Mutations in a minibinder against an actinomycete oxidoreductase

The target, an oxidoreductase family protein from Actinomycetes or possibly one domain of it, has the sequence: MAEPLLVDMAIHQFDLSRKLIGSEPVSVYCESYNPSWSWFDGNAAASAIFRFADSARFTFTGSWCAPGLETSWNSRWRASASGGTAVWDGDIPPVAELASGEALPAVVADDPEQIVGSLVEFVRAVRTGEPPQSEARSNLMSVVMVESAVRSAATGSRVQIADILEEARAEAISAETDDRILAVLRKG

The starting design, a minibinder of 67 residues, has the sequence: MSRFARVYRYFDKFEFDLDNDDEEGVEEVLEEAEEFVEENDDDDDSSIYKFIFSFLLSLAKRKFKLR

Modelled complex:
Amino acid sequence: MAEPLLVDMAIHQFDLSRKLIGSEPVSVYCESYNPSWSWFDGNAAASAIFRFADSARFTFTGSWCAPGLETSWNSRWRASASGGTAVWDGDIPPVAELASGEALPAVVADDPEQIVGSLVEFVRAVRTGEPPQSEARSNLMSVVMVESAVRSAATGSRVQIADILEEARAEAISAETDDRILAVLRKG
Amino acid sequence: MSRFARVYRYFDKFEFDLDNDDEEGVEEVLEEAEEFVEENDDDDDSSIYKFIFSFLLSLAKRKFKLR
Repeated sequence: MAEPLLVDMAIHQFDLSRKLIGSEPVSVYCESYNPSWSWFDGNAAASAIFRFADSARFTFTGSWCAPGLETSWNSRWRASASGGTAVWDGDIPPVAELASGEALPAVVADDPEQIVGSLVEFVRAVRTGEPPQSEARSNLMSVVMVESAVRSAATGSRVQIADILEEARAEAISAETDDRILAVLRKG
Repeated sequence: MSRFARVYRYFDKFEFDLDNDDEEGVEEVLEEAEEFVEENDDDDDSSIYKFIFSFLLSLAKRKFKLR
């Protein structure tokens, strides 16, 4: 496998980024590589910069082979908006500071899932909008973030996510033989 | 058909069947997605395909009260 880190791990971070930001990605630039000391058969390190529809930026950096100072399985997170900044190192409760300079008390939770939920709620409190939600289409957007990052790493160019979606649709239509499925694909 | 084109096809058909209350259609897509995970899985990408299948299954369970 050429991109084990992006394909196997990054989907989780990419999915959470959409929840934290509350909008959808539109393009990505990604570089991936396999460090010379790596024991993986494919690229075990990657860095990606996503642009989102509301002008937000999400940056991702991952390495399975970094010697020392390992991050949590939940990753380390930093989110900033006009109202403040929050940081979560993945294991202990997140910390935050309002733009006023006031520090917010840490949320006490033992379960990483509860901690992730608290981070989402905090970022949402700093923002005013709800994310758009189409249940199946929303999950597809997290998968396309992975596919677009892989494409960007392979080509060395920034990739427009809409182009990846249309390419997939056109290929699916071209290869499909079931008339019921063709009717669905052609409507989209 | 490339891997992502197949994924796109699963989500698109699933969403259509869900919106039309077509439980049989939803079950067909889930069977195809599960087979895709089992037959085309390699050691490095299991997480993304399990993510896809688990998500689609949870949507179907909410809509049709499947067990």

All structures and binding outcomes described here are predicted by computer, and none has been measured.

The site is mostly helical. Target residues L140, V143, V144, I164, L165 and A168 form a hydrophobic surface that continues toward I181, V184 and L185, with the acidic E147, E171 and E176 along its edge. The binder's first helix lies on this surface and presents F4, Y8, F11 and F16. Its third helix covers an adjoining strip that includes target I11, D15, A136 and N139.

Mutant 1. The binder is changed by S to T at position 2 and F to R at position 4, and its predicted binding is impaired. In the starting design, binder S2 hydrogen-bonds to target E171, while F4 packs against target L140, V143, V144, E147, I164 and A168. The mutant has no reliable pose, so its contacts are unknown. Threonine keeps a hydroxyl, whereas arginine brings a charge to a largely hydrophobic pocket, making position 4 the likelier cause.

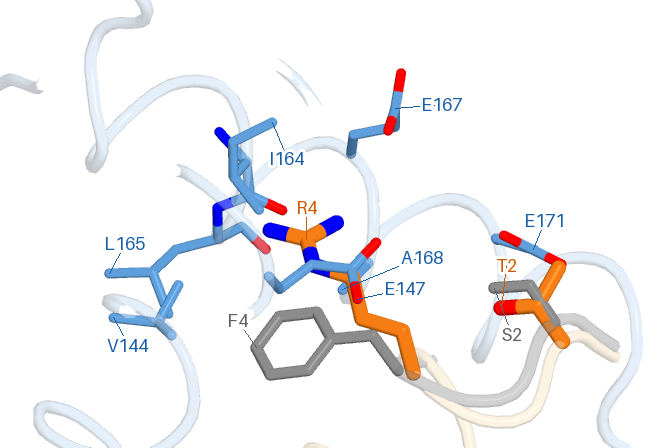
F4R and S2T laid onto the earlier design's pose near target V144, E147, I164, A168 and E171, with old side chains gray, new ones orange and target residues blue. In every panel, a dashed line is a polar contact in that particular model; the discussion ignores those that don't recur across predictions.

Mutant 2. With F to K at position 4 and R to E at position 9, predicted binding to the target is worse. Binder R9, in the first helix, originally forms a salt bridge with target E176 and rests against I181. The model cannot place the mutant with confidence. Lysine is a poor substitute for a buried aromatic ring, and glutamate would face an acid where arginine had paired with it. Either mutation could contribute.

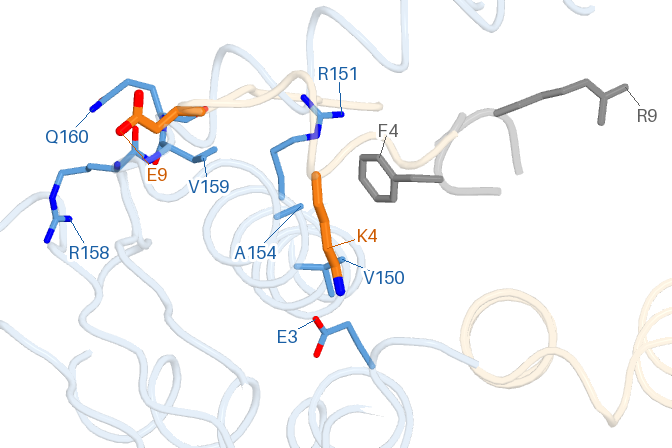
F4K and R9E laid onto the earlier design's pose, with target E3, V150, R151, A154 and R158 among the residues drawn.

Mutant 3. For F to L at position 11 and I to N at position 48, the predicted change in binding is a decrease. Binder F11 lies against target A136, N139 and L140, and I48, in the third helix, against target V143 and V146. No dependable pose emerges. Leucine is smaller than phenylalanine, and the amide of asparagine finds no hydrogen-bond partner in a valine side chain, so both helices may lose hydrophobic packing.

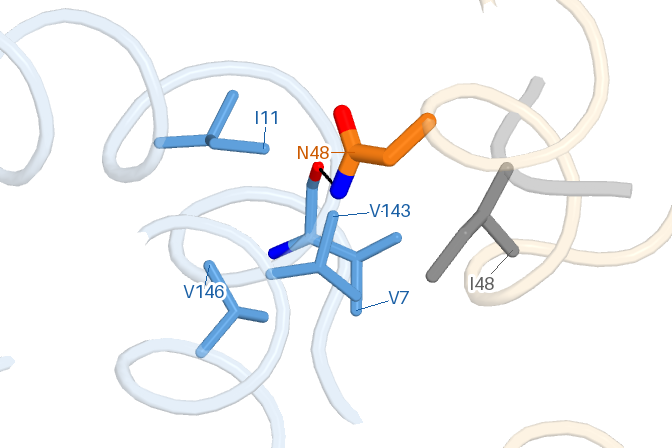
I48N with target V7, I11, V143 and V146.

Mutant 4. The mutant with S to A at position 46 and R to I at position 62 is predicted to have lower affinity. Both positions are in the binder's third helix, where S46 only grazes target D8 and R62 forms a salt bridge with target E135. The mutant's placement is uncertain. Isoleucine cannot make that ion pair, which offers a possible explanation, although the two mutations are not tested apart.

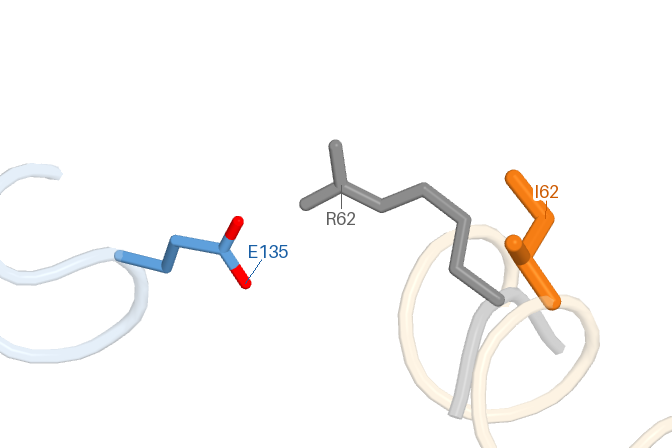
R62I laid onto the earlier design's pose beside target E135.

Mutant 5. Changing F to H at position 4 and I to W at position 52 impairs predicted binding. Again there is no trustworthy pose to inspect. Histidine retains a ring, but a smaller and more polar one, probably less suited to the pocket around target L140, V144 and I164. Binder I52, in the third helix, touches target V143, and the much bulkier tryptophan may not fit there.

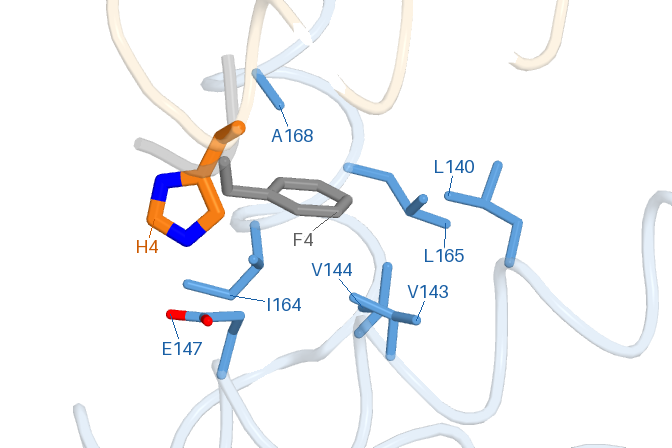
F4H with target L140, V143, V144, E147, I164, L165 and A168.

Mutant 6. Under R to K at position 9 and E to G at position 15, modelled binding is worse. The pose is too uncertain to yield new contacts. Lysine preserves the charge with which binder R9 meets target E176, though with a shorter reach. Glycine removes the hydrogen bond from binder E15 to target S134 and tends to destabilize helices, so a less stable first helix is one possible cause.

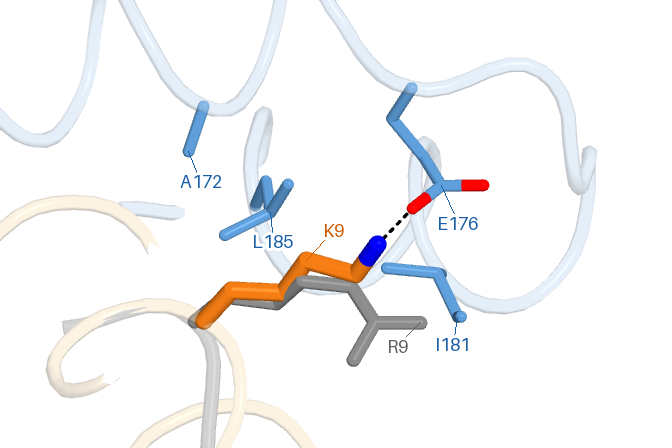
R9K with target A172, E176, I181 and L185.

Mutant 7. For D to H at position 12 and I to M at position 52, the predicted change in binding is an increase. Binder D12 had packed on target L185, whereas H12 lightly touches L140, V184, L185 and G188. M52 gives up the contact with target V143 and just reaches N139. Elsewhere, binder M1 gains contact with target E171 and binder F51 with target H12, while binder E15 loses its hydrogen bond. Removing a carboxylate from beside hydrophobic residues may help, but these light contacts explain little. Both mutations are carried forward in what is now the best design so far.

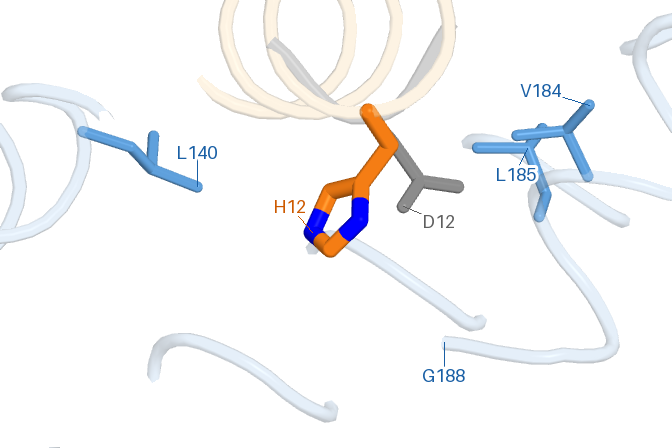
D12H with target L140, V184, L185 and G188.

Mutant 8. The combination of F to K at position 4 and I to E at position 48 is predicted to lower affinity relative to the best design so far. Binder K4 loses most of the pocket contacts of phenylalanine, keeping target A168 and forming a salt bridge with E167, close to the like charge of R151. Binder I48 had packed on target V7, V143 and V146; E48 touches I11 and V143 but lies near the acidic E147. The new ion pair apparently does not offset lost packing and two possible repulsions.

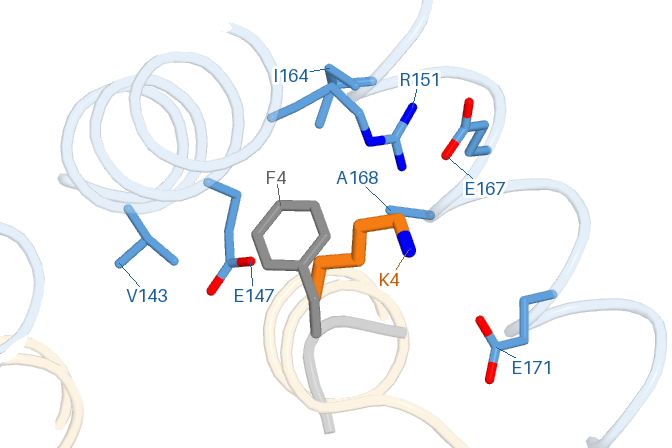
F4K with target V143, E147, R151, I164, E167, A168 and E171.

Mutant 9. The binder is changed by R to D at position 9 and D to E at position 44, with essentially no net effect on predicted binding. Binder D9 touches target A172 and sits near E176, replacing a salt bridge with like charges. However, binder K13 now pairs with E176, which may compensate. In the third helix, D44 had only brushed target A2 and V7, while the longer E44 packs on target M1 and hydrogen-bonds to the backbone of A2. The R9 salt bridge thus seems dispensable in this setting. Neither mutation is kept.

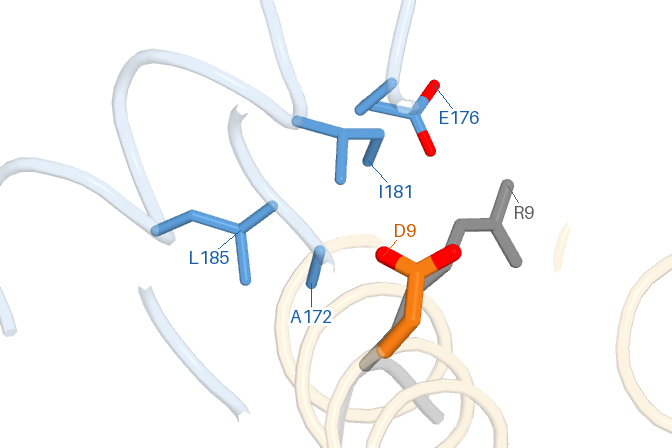
R9D with target A172, E176, I181 and L185.

Mutant 10. With F to L at position 16 and D to E at position 44, predicted binding is about the same. Binder L16, in the first helix, packs on target V184 as phenylalanine did, suggesting that a smaller hydrophobic side chain can serve here. E44 again reaches target M1 and the backbone of A2, and binder H12 settles against target V184 and L185. These added contacts bring no clear benefit, and the best design so far is unchanged.

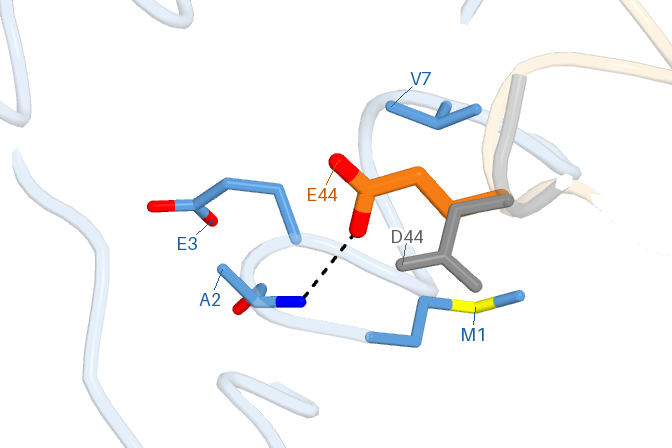
D44E with target M1, A2, E3 and V7.

Mutant 11. For E to F at position 15 and D to I at position 44, computed binding increases. Binder E15 had only skimmed target A136, R137 and S138, whereas F15 packs on A136 and R137. An aromatic ring can cover both an alanine methyl group and the long side chain of arginine. I44 makes no consistent target contact, so position 15 is the more plausible source of the gain. In addition, binder F11 reaches target R137, M52 reaches target L140, and Y49 hydrogen-bonds to target E147. Both mutations are carried forward.

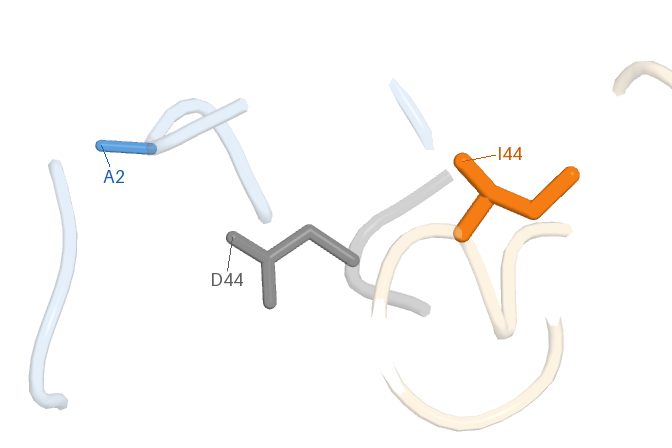
D44I with target A2.

Mutant 12. The mutant with I to D at position 44 and S to V at position 47 is predicted to have reduced affinity. The restored binder D44 touches target M1. Binder S47 had been in light contact with target V7 and D8, and V47 packs on D8, setting a nonpolar group against a carboxylate to which serine can hydrogen-bond. Binder I48 and F51 lose contact with target I11 and H12 respectively, and the Y49 hydrogen bond disappears. The branched valine may disturb how the third helix sits.

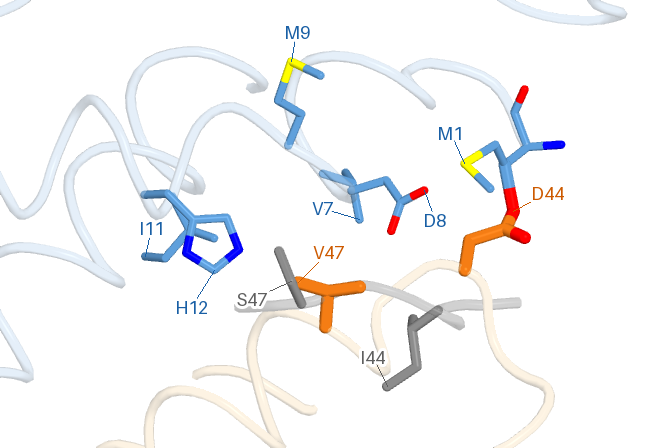
I44D and S47V with target M1, V7, D8, M9, I11 and H12.

Mutant 13. The binder is changed by F to L at position 36 and F to Y at position 51, and predicted binding is enhanced. Position 36, in the second helix, has no stable target contact with either residue. Binder F51 had packed on target I11, H12 and D15. Y51 packs on I11 and V143 and hydrogen-bonds to D15 and N139, so tyrosine appears well matched to a spot that is partly hydrophobic and partly polar. Binder R3 also gains a salt bridge with target E147, though a few packing contacts are lost elsewhere. An indirect effect of L36 cannot be excluded, and both mutations are retained.

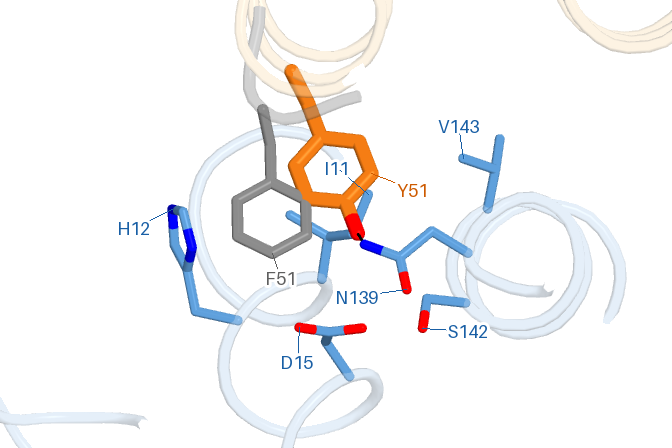
F51Y with target I11, H12, D15, N139, S142 and V143.

Mutant 14. Under F to L at position 11 and F to K at position 15, predicted binding is weaker. Binder L11 keeps the contacts of F11 with target N139 and L140. K15, however, leaves target R137 and touches Q133 instead. The salt bridge from binder D19 to R137 is lost, as is the hydrogen bond from Y51 to N139. Lysine is probably a poor neighbor for the positive R137, although the smaller side chain at position 11 may share responsibility.

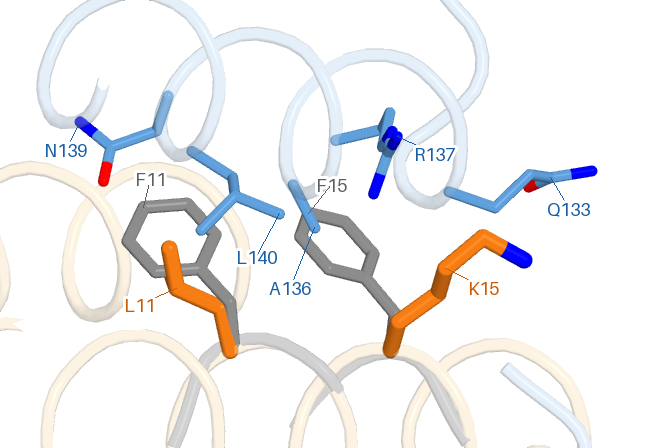
F11L and F15K with target Q133, A136, R137, N139 and L140.

Mutant 15. For H to F at position 12 and D to I at position 19, the predicted change in binding is a large decrease. In the best design so far, binder H12 hydrogen-bonds to the backbone of target G188, and D19 pairs with target R137. F12 packs on target A136, L140, V184, L185 and G188, and I19 on V126 and P132, but neither can keep the polar interaction. Binder F15 also loses R137, and F55 loses A136. The broader hydrophobic contact seems to come at the cost of interactions that position the first helix.

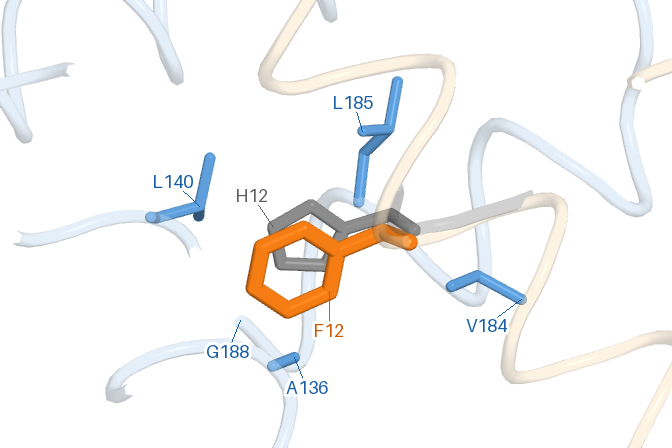
H12F with target A136, L140, V184, L185 and G188, the old binder laid onto the new pose.

Mutant 16. The mutant with D to Y at position 17 and I to D at position 44 is predicted to have higher affinity. Binder D17 had no lasting target contact, and Y17 only grazes target D178 and R180. I44, which by now packs on target P4 and V7, gives way to an aspartate that contacts target M1, A2, E3 and V7 and hydrogen-bonds to the backbone of A2 and E3. This may secure the target's N-terminal loop. Because the same reversion accompanied a predicted loss in mutant 12, its value may depend on context, including the serine at position 47, or Y17 may contribute. Both mutations are kept.

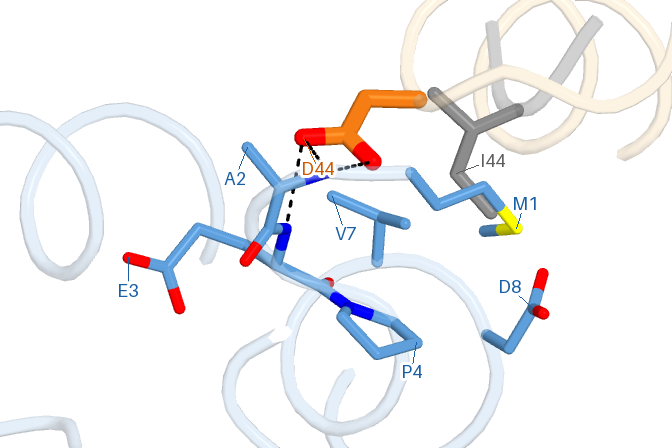
I44D with target M1, A2, E3, P4, V7 and D8.

Mutant 16 is the best design overall, with a confidently modelled interface and far better predicted binding than the start. It carries D12H, E15F, D17Y, F36L, F51Y and I52M, with position 44 back at aspartate.

The final sequence is: MSRFARVYRYFHKFFFYLDNDDEEGVEEVLEEAEELVEENDDDDDSSIYKYMFSFLLSLAKRKFKLR

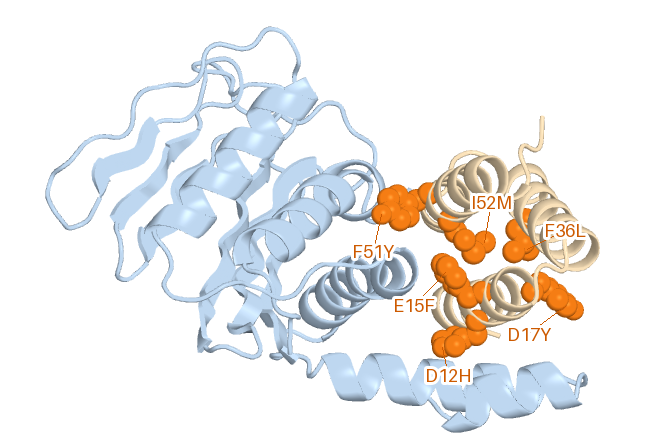
The whole final complex, with the target pale blue, the binder pale orange and side chains that differ from the start shown as orange spheres.

The predictions favor a hydrophobic core on the binder's first helix, with F4 in the pocket formed by target L140, V143, V144, I164 and A168, and Y8 and F11 beside it. They also favor an aromatic ring at position 15 against target A136 and R137, and a hydrophobic residue at position 16 against V184. On the third helix, the preferred residues are a nonpolar I48 and a tyrosine at position 51, which packs on target I11 and V143 while hydrogen-bonding to N139.

Around this core, the predictions favor histidine at binder position 12, an acid at 19 for target R137, serine at 47 for target D8 and, in the final context, aspartate at 44 for the target's N-terminal backbone. Position 9 appears more tolerant. They disfavor charged or polar residues at positions 4 and 48, lysine at 15, and replacing H12 and D19 together with hydrophobic residues. Since every mutant carries two mutations, these preferences for individual positions remain inferences.